Shaping a nanobody against a bacterial RNA-binding protein

The starting design was a nanobody of 118 residues, modelled against a helical surface of a bacterial RNA-binding protein. All structures and binding outcomes described here were predicted by computation, and none was measured in an assay.

Target sequence: MDKIKDIVNDVMGDWAVKREGAGPEAPSAWLKKVLTKKELAHIRFNYFKKGVLGVWVDSSSWLYAFNLKKPDLLEKLRKVAGGIQDIRFRIGVTK

Starting nanobody sequence: QVQLQESGGGLVQAGGSLRLSCAASGYTSSIKAMGWYRQAPGKEREFVAAIIMDGITMYADSVKGRFTISRDNAKNTVYLQMNSLKPEDTAVYYCAATLYSGRYYLYWGQGTQVTVSS

Here is the predicted structure of the unmutated complex.
């Protein structure tokens, strides 16, 4: 955790470190802060690169729902982590 | 191109009810989801409710149990039944639609004012 924080800080600065204690939050922790339990059950973190948060979604229905909610999700995500430009959803395995 | 037109806003006393409508016109065959956002004075626009083409519904926690979203597919129209209204529900309500045509597009209506007096 601390070594990951150091590497992230070299690339992304200190924006990822906003909590007491441990090193930088993984991007998956941002999703847990902004999504409901029901929503979290249908997604899995994929990547975070160049400001884009990639997320797997387990069905087309949830994919459509999340794309409708995207403006709300982005606003909330930006409050918990700087540097987020976009979130992209793709159908995939979430387990 | 899709156009969204809201109606049904107005002034109502706390505890009352309103029903909002949003009619979609234009290139509607690619609509995958429709829903509602709202924006209160001095606040960011926030998600309220959505209905997906397969009938799945979603609600913000603040409106769960009080608001019901529904759809009339024959008319490309969605409805938001708002019961047990509170002063904090006062906002401009915006219809939103997600379309897919090679990529996702998000369209907005012009908004309808809902004012809940205490």
């Amino acid at each position: 955790m601390d070594k990951i924080k150091d590497i992230v800080n070299d690339v992304m600065g200190d924006w990822a470190v906003k909590r007491e204690g441990a090193g930088p939050e993984a991007p998956s922790a941002w999703l847990k802060k902004v999504l409901t339990k029901k929503e979290l059950a249908h997604i899995r973190f994929n990547y975070f690169k160049k400001g884009v948060l990639g997320v797997w979604v387990d069905s087309s229905s949830w994919l459509y729902a999340f794309n409708l909610k995207k403006p709300d999700l982005l606003e909330k995500l930006r409050k918990v982590a700087g540097g987020i430009q976009d979130i992209r959803f793709r159908i995939g395995v979430t387990k | 191109q899709v156009q969204l037109q809201e109606s049904g806003g107005g002034l109502v006393q706390a505890g009352g009810s309103l029903r909002l409508s949003c009619a979609a016109s234009g290139y509607t065959s690619s609509i995958k989801a429709m829903g509602w956002y709202r924006q209160a004075p001095g606040k960011e626009r926030e998600f309220v409710a959505a209905i997906i083409m397969d009938g799945i519904t979603m609600y913000a926690d603040s409106v769960k149990g009080r608001f019901t979203i529904s759809r009339d597919n024959a008319k490309n129209t969605v409805y938001l039944q708002m019961n047990s209204l509170k002063p904090e529900d006062t906002a401009v309500y915006y219809c939103a639609a997600t379309l897919y045509s090679g990529r996702y597009y998000l369209y907005w209506g012009q908004g309808t004012q809902v004012t809940v007096s205490s």

Residues are numbered sequentially along each chain, not by an antibody scheme. The nanobody's K32 and A33 in CDR1, I52 in CDR2 and Y104 in CDR3 gathered around the target's Y64. Also in CDR2, D54 hydrogen-bonded to target S61, and M58 lay against target E39, W62 and A65. The framework took part as well: Y37 and F47 made hydrogen bonds and packing contacts along the target's stretch from L68 to D72.

The first candidate changed A to G at position 97, in CDR3. Its predicted effect on binding, judged against the starting design, was neutral. Alanine had only grazed the target's L68, and glycine did the same, so the lost methyl group seemed to contribute little. A97 was retained.

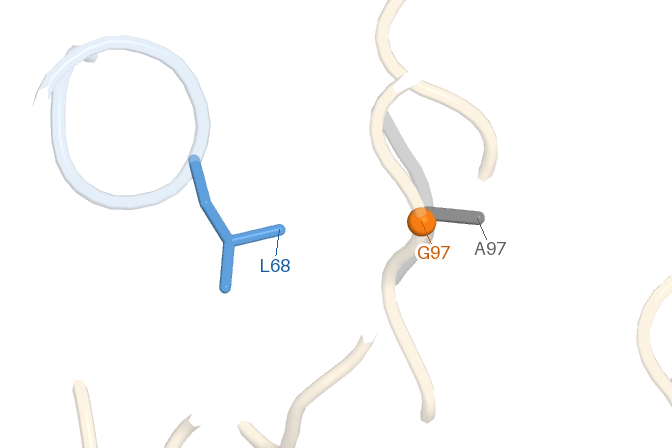
A to G at position 97 near target L68, with the old side chain in gray, the new in orange and target residues in blue. Throughout, dashed lines are the polar contacts of just the one model drawn; some don't hold up in repeat predictions, and the text doesn't count them.

The next candidate changed T to V at position 98, also in CDR3. This variant was predicted to bind more avidly than the starting design. Threonine had made only glancing contact with target Y64, N67 and L68, whereas valine packed against N67 and L68. The two side chains have nearly the same shape, but valine carries a methyl in place of a hydroxyl, which probably suited the nonpolar leucine opposite. V98 was carried forward.

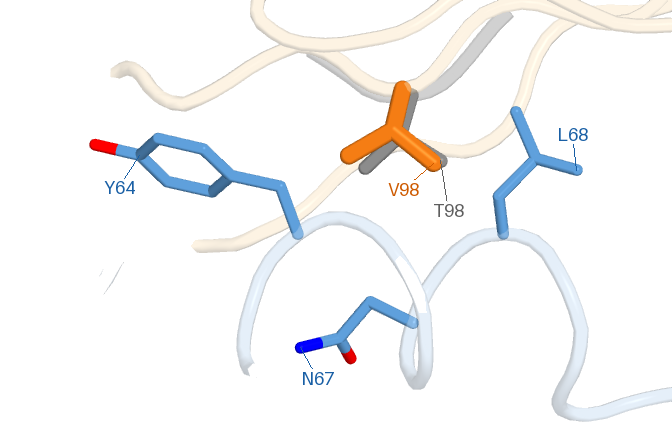
T to V at position 98, with target Y64, N67 and L68.

With K changed to F at position 32, in CDR1, predicted binding appeared greatly diminished. Lysine had rested against target Y64, but the variant yielded no reliable model of the complex. Although aromatic rings often pack well together, a rigid phenyl group may have been too bulky here. The mutation was dropped.

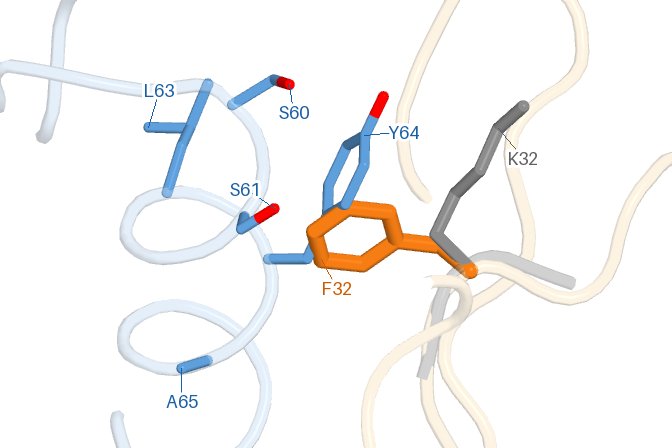
K to F at position 32, overlaid on the earlier pose, with target S60, S61, L63, Y64 and A65.

Another candidate changed K to M at position 32. The computed effect, relative to the best design so far, was a reduction in binding. Methionine lay against target Y64 as lysine had, and the nanobody's M53 joined it there, while M58 lost touch with target E39. These shifts did not clearly explain the decline. K32 stayed.

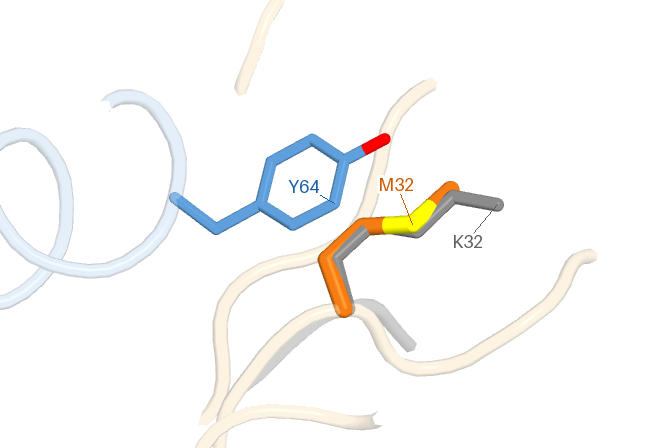
K to M at position 32, beside target Y64.

The variant with G changed to D at position 35, in CDR1, was expected to bind far less avidly than the best design so far. Glycine had sat just within reach of target L68, and with aspartate no dependable pose emerged. An added side chain probably crowded this spot, and burying a charge beside leucine would be costly too. G35 was kept.

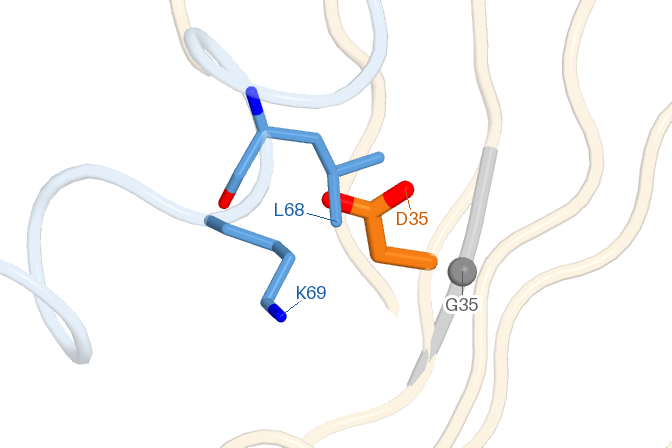
G to D at position 35, overlaid on the earlier pose, with target L68 and K69.

In the presence of M to L at position 58, in CDR2, modelled binding appeared enhanced. Methionine had by then spread across target E39, W62, A65 and K69, while leucine packed against W62 alone. A shorter, less flexible hydrophobic side chain may have fitted the tryptophan ring better, even though it touched less of the target. L58 joined V98 in the best design so far.

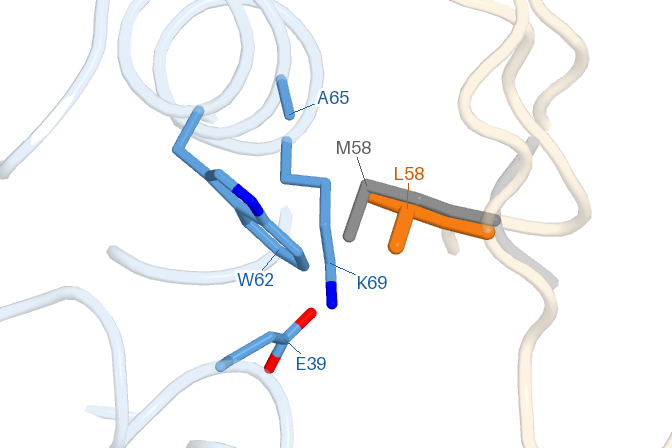
M to L at position 58, with target E39, W62, A65 and K69.

Changing I to P at position 52, in CDR2, had a neutral effect on predicted binding. Proline kept isoleucine's contacts with target S61 and Y64 but not A65. The nanobody's D54 and I56 made new contacts with S61, and A33 reached L68. Meanwhile, its Y37 lost contacts with target P71 and D72, and A50 left L68. Gains and losses apparently balanced, and I52 was retained.

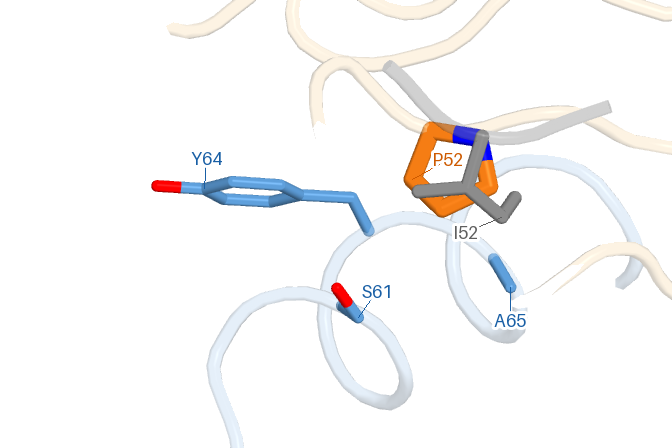
I to P at position 52, with target S61, Y64 and A65.

One candidate combined D to I at position 54 with A to L at position 97. It was predicted to bind much less avidly than the best design so far, and it could not be placed on the target with confidence. Isoleucine's side chain could not replace aspartate's hydrogen bond to target S61, while leucine added bulk where alanine had no consistent target contact. Either could have been responsible, and neither was kept.

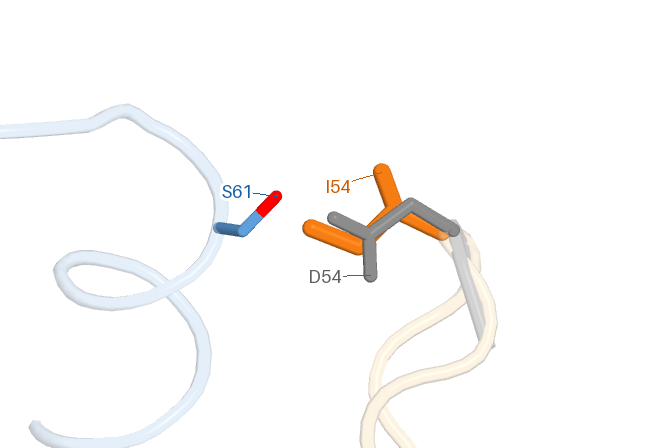
D to I at position 54, overlaid on the earlier pose, with target S61.

With G changed to Q at position 35, computed binding appeared sharply diminished. Glycine's light contact with target L68 again gave way to an uncertain pose. Glutamine is uncharged, so aspartate's charge could not be the whole explanation at this position. A lack of room for either polar side chain would account for both results. G35 remained.

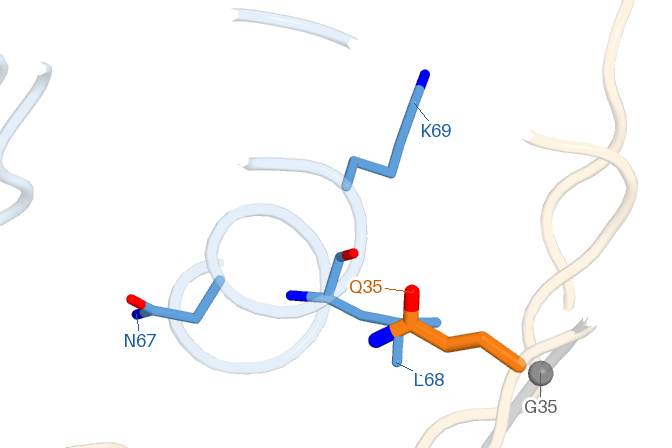
G to Q at position 35, overlaid on the earlier pose, with target N67, L68 and K69.

The next candidate paired K to L at position 32 with V to W at position 98. The predicted effect was a large reduction in binding, with no trustworthy pose. Lysine had packed against target Y64, and valine against N67 and L68. Tryptophan may have overfilled valine's space, but other hydrophobic replacements for K32 had already fared poorly, so the cause could not be assigned. Both mutations were discarded.

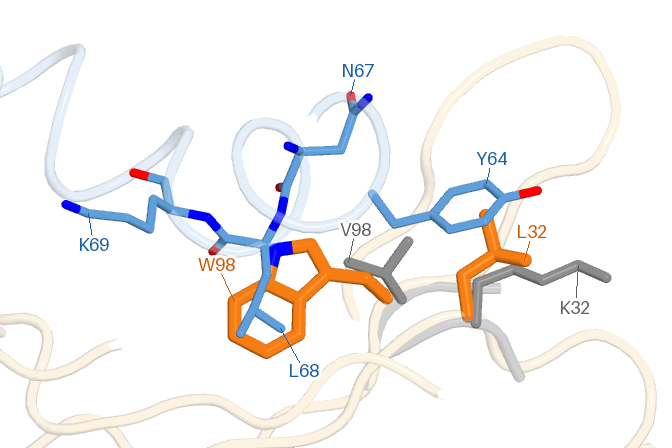
V to W at position 98 and K to L at position 32, overlaid on the earlier pose, with target Y64, N67, L68 and K69.

The variant with D changed to S at position 54 was expected to bind far less avidly than the best design so far. Serine preserved the hydrogen bond to target S61, although the nanobody's Y37 lost its bond to the backbone of target D72. That distant change did not readily explain so large a fall, but a bond to S61 was evidently not sufficient by itself. D54 was kept.

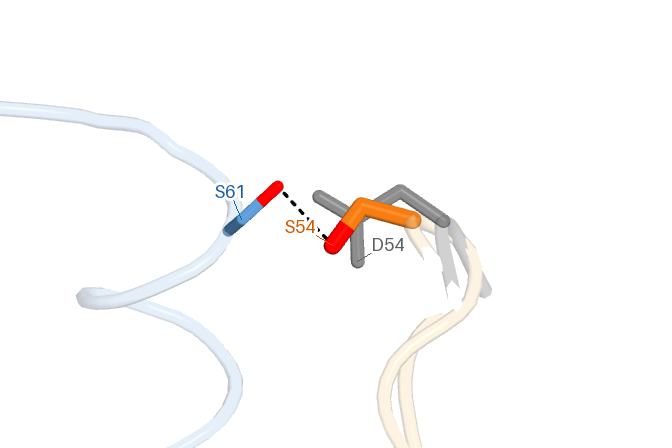
D to S at position 54, beside target S61.

With L to R at position 58 and A to L at position 97 together, predicted binding appeared greatly diminished, and no reliable pose was found. Arginine replaced the leucine on target W62 and may have brought a positive charge too near target K69. However, L97, replacing an alanine with no stable target contact, had also featured in an earlier poorly placed candidate and might have been the cause. Neither mutation was adopted.

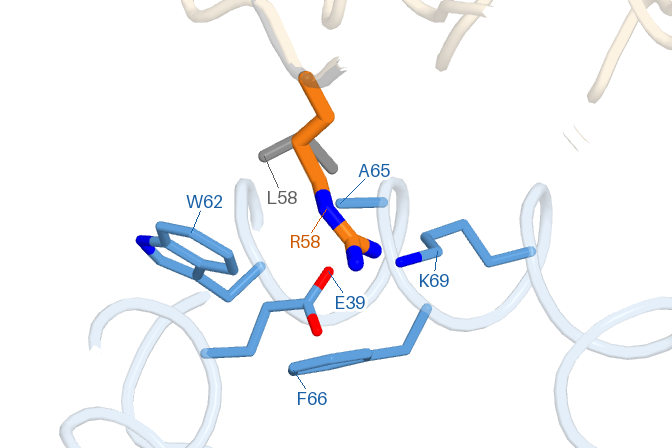
L to R at position 58, overlaid on the earlier pose, with target E39, W62, A65, F66 and K69.

Another candidate combined D to L at position 54 with Y to R at position 104. The modelled effect was a large reduction in binding, and the pose was unresolved. The pair removed both the aspartate that bonded to target S61 and the aromatic ring that lay against target L63, Y64 and N67. Either loss could have mattered, and both original residues stayed.

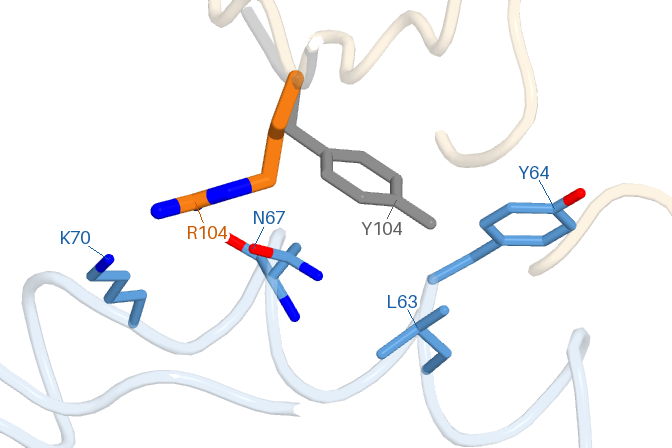
Y to R at position 104, overlaid on the earlier pose, with target L63, Y64, N67 and K70.

The variant carrying K to G at position 32 and A to V at position 96, in CDR3, was predicted to bind more avidly than the best design so far. Glycine only skimmed target Y64, but the nanobody's Y100 and V98 now packed against that ring, with V98 giving up target N67. Removing the lysine may have let CDR3 close around Y64. V96 also packed against target L68, which alanine had merely brushed. Both mutations were carried forward, though this candidate alone could not separate their effects.

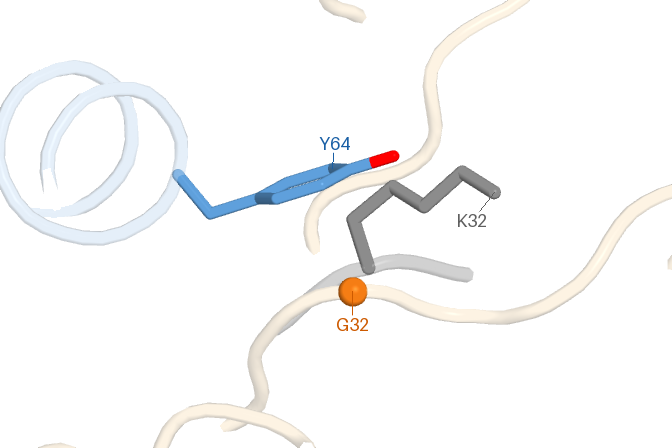
K to G at position 32, beside target Y64.

With V changed back to A at position 96, computed binding appeared unaffected. Contact with target L68 became slight again, while the nanobody's V98 regained target N67. Because this candidate still carried G32, it pointed to the glycine as the main source of the preceding gain. The best design so far kept V96.

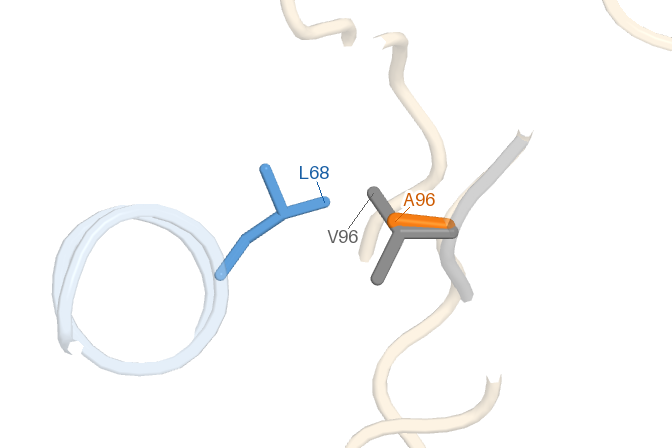
V to A at position 96, beside target L68.

The predicted effect of T to D at position 57, in CDR2, was neutral. Both residues hydrogen-bonded to target K38 through their backbone, which probably explained why the side chain mattered little. A negative charge near that lysine brought no evident benefit, and T57 was retained.

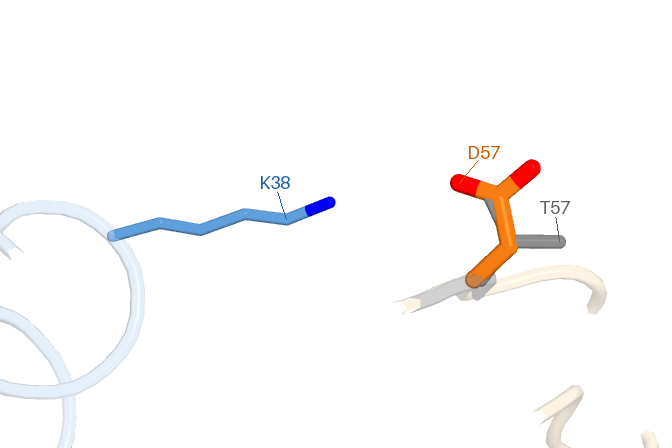
T to D at position 57, beside target K38.

The variant with D changed to T at position 54 was expected to bind about as well as the best design so far. Threonine maintained the hydrogen bond to target S61, suggesting that a negative charge was dispensable. Serine had made that bond too, yet fared much worse in a design lacking G32 and V96. The contacts did not reveal whether threonine's methyl group or the changed background made the difference. D54 stayed.

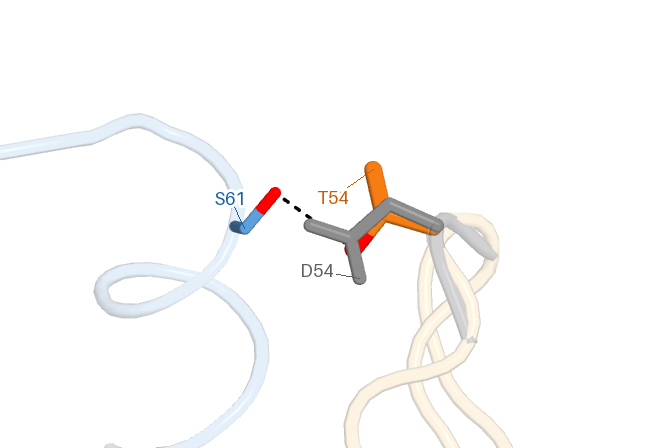
D to T at position 54, beside target S61.

In the presence of A to L at position 50, in CDR2, predicted binding appeared severely diminished. Alanine had packed against target L68, whereas the leucine variant found no convincing pose. The methyl group probably filled the available space already, so a larger side chain would clash despite being hydrophobic. A50 was kept.

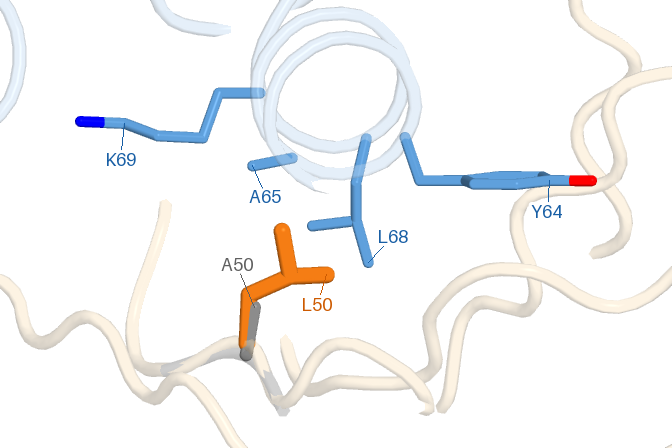
A to L at position 50, overlaid on the earlier pose, with target Y64, A65, L68 and K69.

A further candidate paired A to G at position 33 with L to Y at position 58. The computed effect was a reduction in binding. Glycine lost alanine's packing against target Y64 and only grazed L68. Tyrosine kept target W62, reached A65 and hydrogen-bonded to S61, but lost leucine's contact with K38, and the nanobody's I56 came away from W62. The new bond apparently did not offset the lost packing, though neither mutation could be blamed alone. Both were dropped.

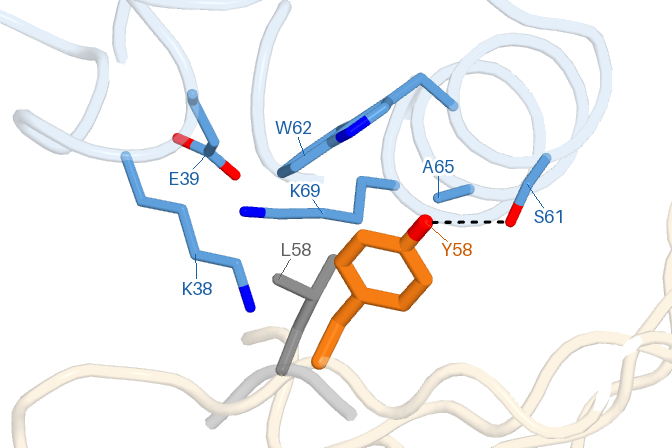
L to Y at position 58, with target K38, E39, S61, W62, A65 and K69.

The best design overall carried four mutations: K to G at position 32, M to L at 58, A to V at 96 and T to V at 98. It was predicted to bind far better than the starting design, with a confidently modelled interface.

Final nanobody sequence: QVQLQESGGGLVQAGGSLRLSCAASGYTSSIGAMGWYRQAPGKEREFVAAIIMDGITLYADSVKGRFTISRDNAKNTVYLQMNSLKPEDTAVYYCVAVLYSGRYYLYWGQGTQVTVSS

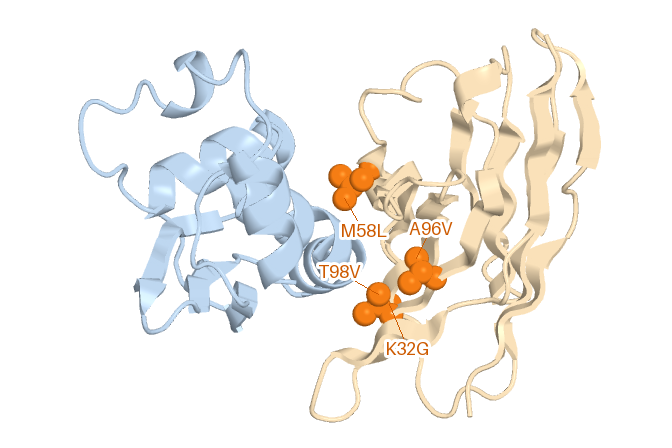
The final complex, with the target in pale blue, the nanobody in pale orange and side chains that differ from the start as orange spheres.

For this target, the predictions favored close, largely nonpolar packing around Y64, L68 and W62. Target Y64 was enclosed by the nanobody's A33, I52, V98, Y100 and Y104, with glycine preferred at position 32. Target L68 was met by F47 and by small side chains: alanine at 50, valine at 98 and either of these at 96. Target W62 lay against I56 and L58, with leucine favored over methionine at 58.

Polar contacts bordered this core. Aspartate or threonine served at position 54 opposite target S61, and position 57 bonded to target K38 through its backbone. The framework's Y37 and F47 held the stretch from target L68 to D72, L106 touched target P71, and E44 formed a salt bridge with target K79 despite lying near the like-charged E75. These last four binder positions were never varied.

The predictions argued against phenylalanine or methionine at 32, aspartate or glutamine in place of G35, leucine at 50 and, at least in the background tested, serine at 54. Larger residues at 58, 97 and 98, hydrophobic ones at 54, glycine at 33 and arginine at 104 were suspect, but were seen only in pairs. Overall, the predictions favored modest side chains that left room for the target's own hydrophobic residues.